Researcher: The target is the UPF0235 protein FI711_00055 from the SAR202 cluster, and its site mixes small, greasy helix residues with charges of both signs. How does a nanobody cover one without burying the other unpaired?

Target: MPLKKSESPQLPEAQSKEARCVLKVRVQAKASKNLVEGYVGDTFRLQVTAPPENGKANAAVIALLAAALDINRSRLTIIKGTRSRDKIVGVESLTLEEAGRRLTSATQ

Starting nanobody: QVQLVESGGGLVQAGGSLRLSCTASGRTYGILTTAWFRQAPGKERDRVSAISRSGISTWYHDSVKGRFTISRDNAKNTVYLQMNSLKPEDTAVYYCAATAFGIDASESEYEYWGQGTQVTVSS

A model of the two together, with the target as the first chain:
């Protein structure tokens, strides 16, 4: 989320259901297990057993994040980094603050 | 690695109740989505109920809805299945299983399985 979008033009409680955010994610593919590791700086780290080829790792990343955020997979989209370990993932209908809270809880 | 241990099975009369427990131990990296499966002799294994990491999301097979309640106590790394109004058709080995994925995970995505606990419901 661009934190410097001043006070975010939020009419905003009415629009919080339509709120979106983006997450910075770092992925280890072909790992020994599927797990969420936690934040290092502003980047959320996770591991998937799926190989990087043919979108398999990307599908697993979406599934793992959906579970950690406790939302349906359809609310997540990889916006950038389809072929990279460093990805930008879009999240529908969830603020960055709430997403961060949920991800932190999932790594306890 | 994660180890799951079920307890609470046994013999009970129809109409009775049992509470199953599934306790996770070993090297865990957080709380996992957990489900109960059951398998009766000669039948395919079926998912009975599931609960998300936070406990906010739950799912029940239609055959147990209203009678079974899944819950969790994450401080104890334990998931419970309260089984009320038991019927002979509920007789099966009950397995707990866990996955890093969500409630919508397929059975094959459940990476960790307990050994099972027998539930027998007599008329």

Modeller: All structures and binding effects here are computed, not measured. Numbering runs sequentially along each chain, with no antibody scheme. Each step mutates the reference, the best design so far.

Researcher: Binder G30 grazes target A106 and Q108, while F101 in CDR3 rests on N34, A60, A63 and L64. Is G30E/F101D a predicted upgrade?

Modeller: No, a large downgrade, with no reliable pose. Aspartate is probably costly against that greasy helix, though G30E may contribute.

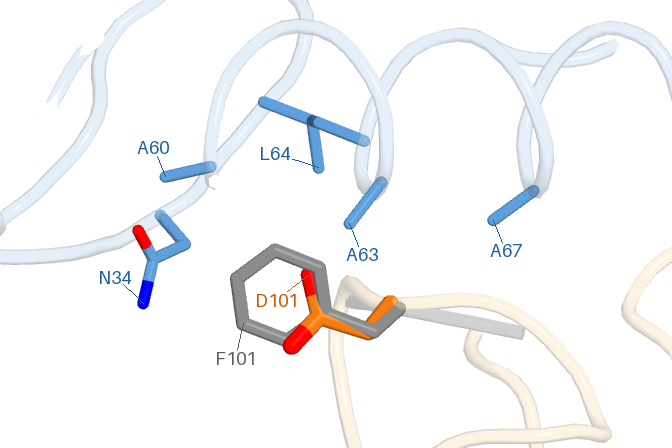
F101D overlaid on the earlier pose near N34, A63 and L64, with old side chains gray, new ones orange and target residues blue. The close-ups each come from a single predicted structure, whose polar contacts are dashed; the text follows the consensus of the predictions, so the two can differ.

Researcher: Binder Y29 lies against target K33 and L35, R53 hydrogen-bonds to the A106 backbone, and D104 forms a salt bridge with R73. Would ordering Y29F/R53T/D104W give me a better binder?

Modeller: No, a far worse one is predicted, and its placement is uncertain. Losing either polar link could be responsible.

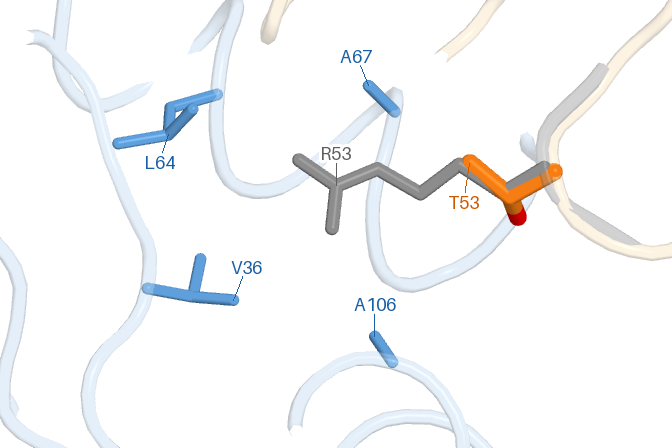
R53T overlaid on the earlier pose near target L64, A67 and A106.

Researcher: D104F/E111Y replaces the CDR3 acids that meet target R73 and hydrogen-bond to N34. Does it hold the target more firmly?

Modeller: No, much less firmly in the prediction. No convincing complex emerges, perhaps because phenylalanine cannot balance R73's charge.

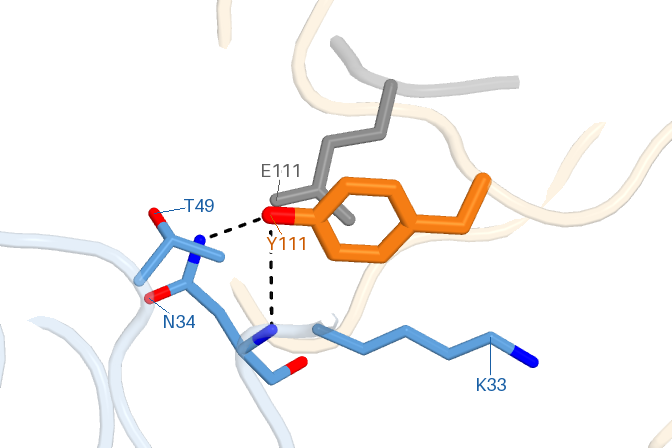
E111Y with target K33, N34 and T49.

Researcher: Is the binder worse after D104V/E111P, which alters those same links?

Modeller: Yes, it is expected to bind far worse, without a trustworthy pose. Besides the missing charges, proline might distort the loop.

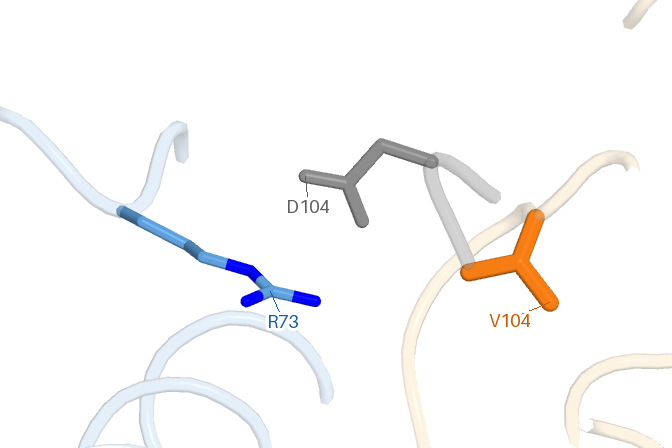
D104V with target R73.

Researcher: Should D104I/E111K, again replacing the partners of R73 and N34, bind worse?

Modeller: Yes, far worse than the reference by prediction, and the pose is unresolved. I suspect the lost salt bridge, but D104 has not changed alone.

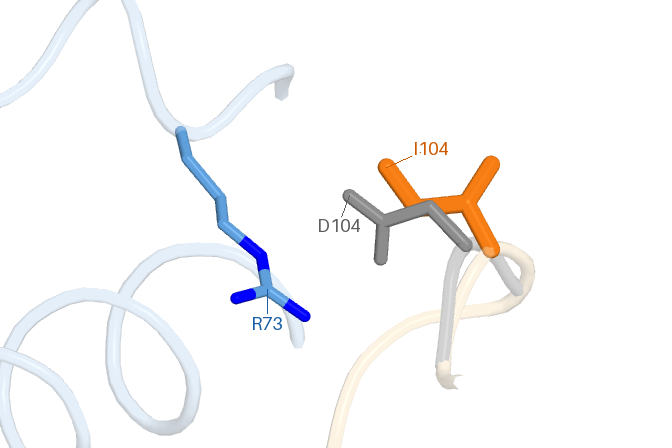
D104I overlaid on the earlier pose beside target R73.

Researcher: F101Y/E111T changes the ring on the target helix and the acid bonded to N34. Is that an upgrade?

Modeller: No, a predicted downgrade. Y101 hydrogen-bonds to N34 and keeps A63 and L64 but leaves A60, while T111 has no lasting contact. The binder shifts, bringing its R47 and W59 onto target P9 and its I103 onto L11. The added hydroxyl may fit the original seat poorly.

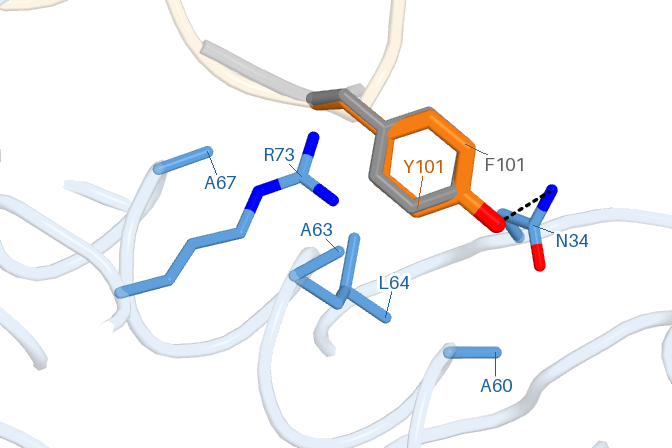
F101Y near target N34, A63 and L64, with the old binder overlaid on the new pose.

Researcher: In CDR2, R53 bonds to the target's A106 backbone and I56 brushes D70; I103 in CDR3 has no stable contact. Would ordering R53W/I56R/I103V give me a better binder?

Modeller: Yes, a better one is predicted, and it becomes the reference. In a shifted pose, W53 covers A68, S105 and A106 and hydrogen-bonds to the backbone of A67 and A68. R56 pairs with D70, though it also lies against the like-charged R102, and V103 stays unengaged. Broad ring packing and charge pairing both plausibly help.

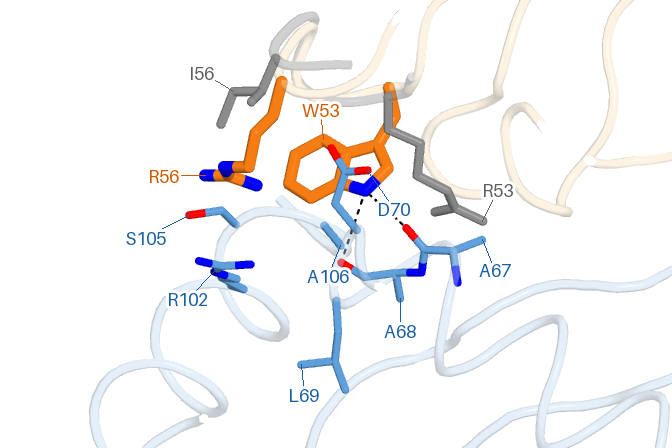
R53W and I56R with target A67, A68, D70, R102, S105 and A106.

Researcher: Binder T28 makes no regular contact, and S57 hydrogen-bonds to target D70. Does T28G/S57T leave the target bound more firmly?

Modeller: Yes, more firmly in the model, so both carry forward. The pose adjusts, the G28 backbone hydrogen-bonds to K33, and T57 keeps D70. Glycine's flexibility may let CDR1 approach, though either mutation could matter.

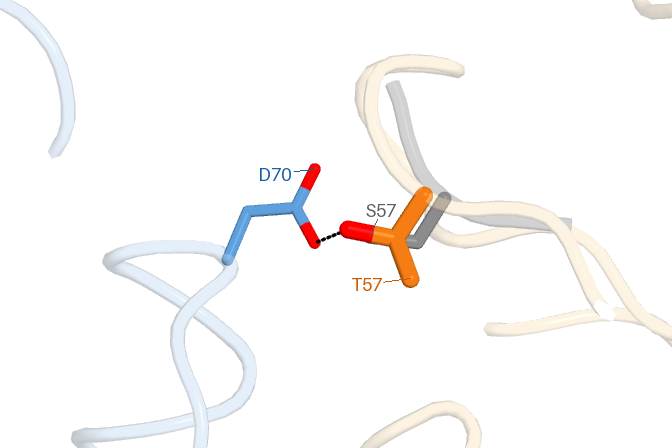
S57T with target D70.

Researcher: Binder S52 hydrogen-bonds to target D70, R56 now leans on R102, and G102 skims A63 and A67. Is the binder worse after S52E/R56N/G102N?

Modeller: Yes, predicted binding is far worse, with no dependable pose. Glutamate could repel D70, and asparagine at binder position 102 could crowd the helix.

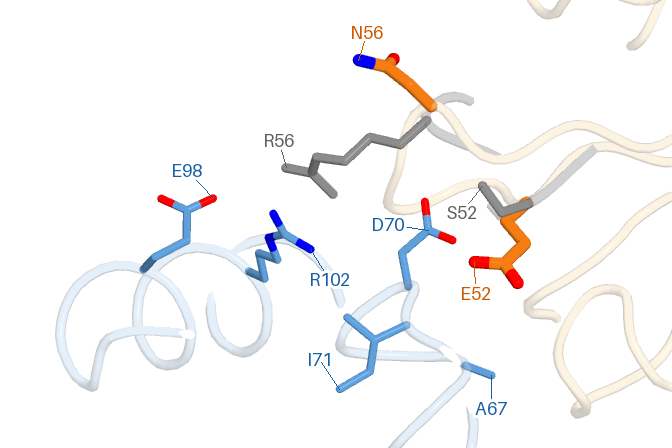
R56N and S52E overlaid on the earlier pose near target D70 and R102.

Researcher: Binder Y29 now only grazes target K33 and L35, and E111 still bonds to N34. Should Y29E/E111I bind worse?

Modeller: No, it should bind better, and it becomes the reference. E29 forms a salt bridge with K33 and lies against L35, while a shift settles binder L32 on A67 and A68. These gains probably outweigh the N34 bond, which I111 gives up. That bond thus looks dispensable, strengthening the case against the earlier D104 mutations.

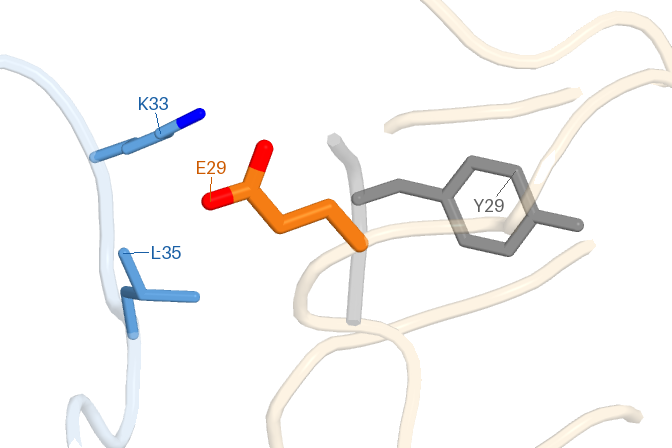
Y29E near target K33 and L35, with the old binder overlaid on the new pose.

Researcher: Here binder R56 pairs with target D70 alongside R102, and F101 sits on N34, A63 and L64. Is R56N/F101N an upgrade?

Modeller: No, a large predicted downgrade. N56 hardly reaches D70, and N101 trades its packing for a hydrogen bond to N34. The binder moves and E29 loses K33. The new bond apparently cannot repay the lost packing and charge pairs.

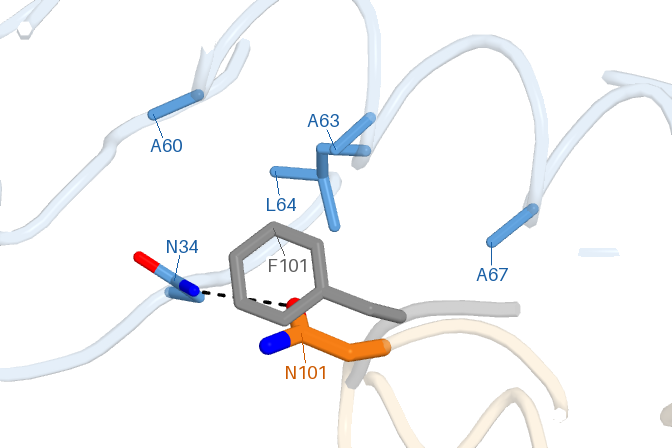
F101N with target N34, A60, A63 and L64.

Researcher: Binder E29 meets target K33 and L35, W59 has no persistent contact, and D104 pairs with R73. Would ordering E29L/W59M/D104F give me a better binder?

Modeller: No, the prediction is far worse, with no credible pose. Replacing salt-bridging acids with greasy side chains is the likely cause.

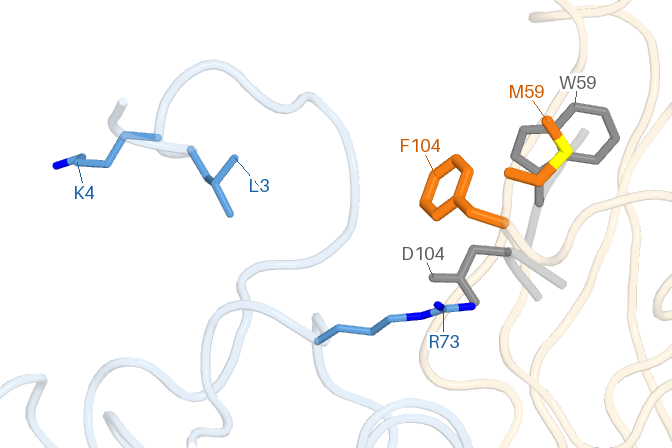
D104F and W59M with target L3, K4 and R73.

Researcher: Binder S54 bonds to target D70, F101 covers N34, A63 and L64, and A105 grazes R73. Does S54T/F101L/A105V bind more firmly?

Modeller: No, much less firmly as modelled. The pose shifts; T54 keeps D70, V105 has no lasting contact, and L101 keeps N34 and L64 but loses A63. Leucine may cover the patch less well than a flat ring, although the other mutations cloud this.

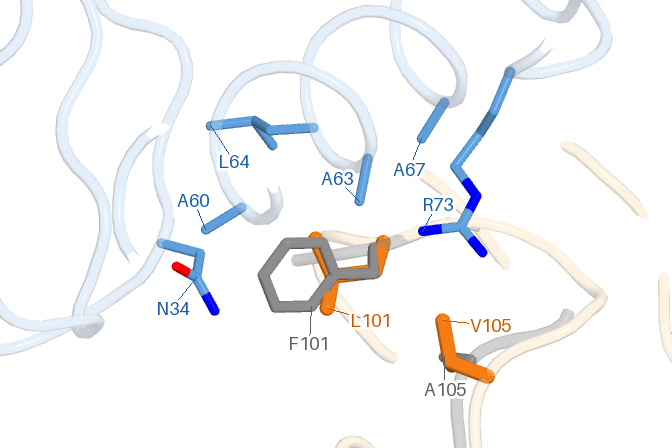
F101L and A105V with target N34, A63, L64 and R73.

Researcher: Binder W53 spans target A68, R102, S105 and A106 and bonds to the A67 and A68 backbone, while A105 just reaches R73. Is the binder worse after W53Y/A105Y?

Modeller: Yes, it is predicted to bind far worse. Y53 keeps most of the packing and bonds to the backbone of A68 and R102. Y105 lies against A63 and R73, hydrogen-bonding to the latter, and binder L32 gains A106. These contacts do not explain the drop.

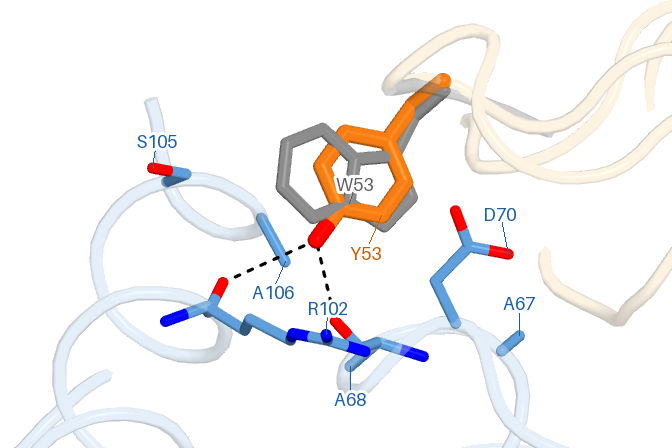
W53Y with target A67, A68, R102, S105 and A106.

Researcher: E29T/R56P replaces the binder's salt-bridge partners for target K33 and D70. Should it bind worse?

Modeller: Yes, far worse than the reference, as computed. T29 disengages and P56 scarcely meets D70. In the shifted pose, S54 takes over W53's backbone bonds to A67 and A68, the T57 backbone bonds to D70, and W53 slips off A68. The lost charge pairs may have held the loops in place.

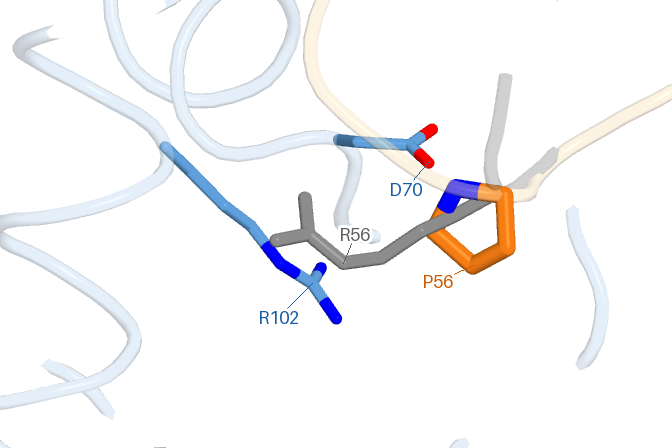
R56P near target D70 and R102, with the old binder overlaid on the new pose.

Researcher: Binder L32 rests on target A67 and A68, and F101 on N34, A63 and L64. Is L32W/F101R an upgrade?

Modeller: No, a large predicted downgrade, without a settled pose. Tryptophan may be too bulky there, and arginine brings charge to a greasy patch.

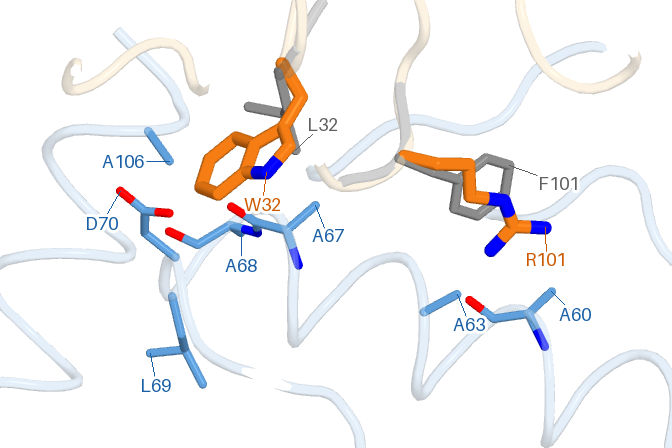
L32W and F101R overlaid on the earlier pose near target A63, A67 and A68.

Researcher: Which design is best overall, and what does this target want?

Modeller: It carries T28G/Y29E/R53W/I56R/S57T/I103V/E111I, with a confidently modelled interface and far better predicted binding than the start.

Final nanobody: QVQLVESGGGLVQAGGSLRLSCTASGRGEGILTTAWFRQAPGKERDRVSAISWSGRTTWYHDSVKGRFTISRDNAKNTVYLQMNSLKPEDTAVYYCAATAFGVDASESEYIYWGQGTQVTVSS

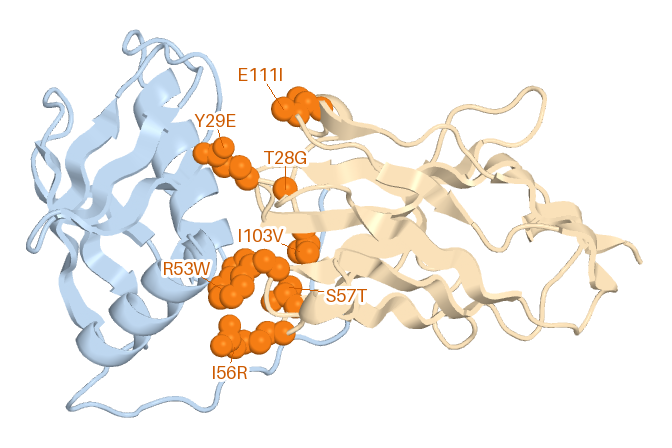
The final complex, with the target pale blue, the binder pale orange and the mutated side chains as orange spheres.

The predictions favor a hydrophobic centre: binder F101 on target N34, A63 and L64, L32 on A67 and A68, and W53 across A68, R102, S105 and A106. Around it they favor matched charges, with binder E29 facing K33, D104 facing R73 and R56 facing D70. The small hydroxyl side chains of S52, S54 and T57 also hydrogen-bond to D70, while binder A100 touches N34 and R27 bonds to the Q108 backbone.

They disfavor replacing F101, stripping those charges or putting an acid beside D70, whereas position 111 needs no target contact. Because mutations always come in groups, each single-position preference remains an inference.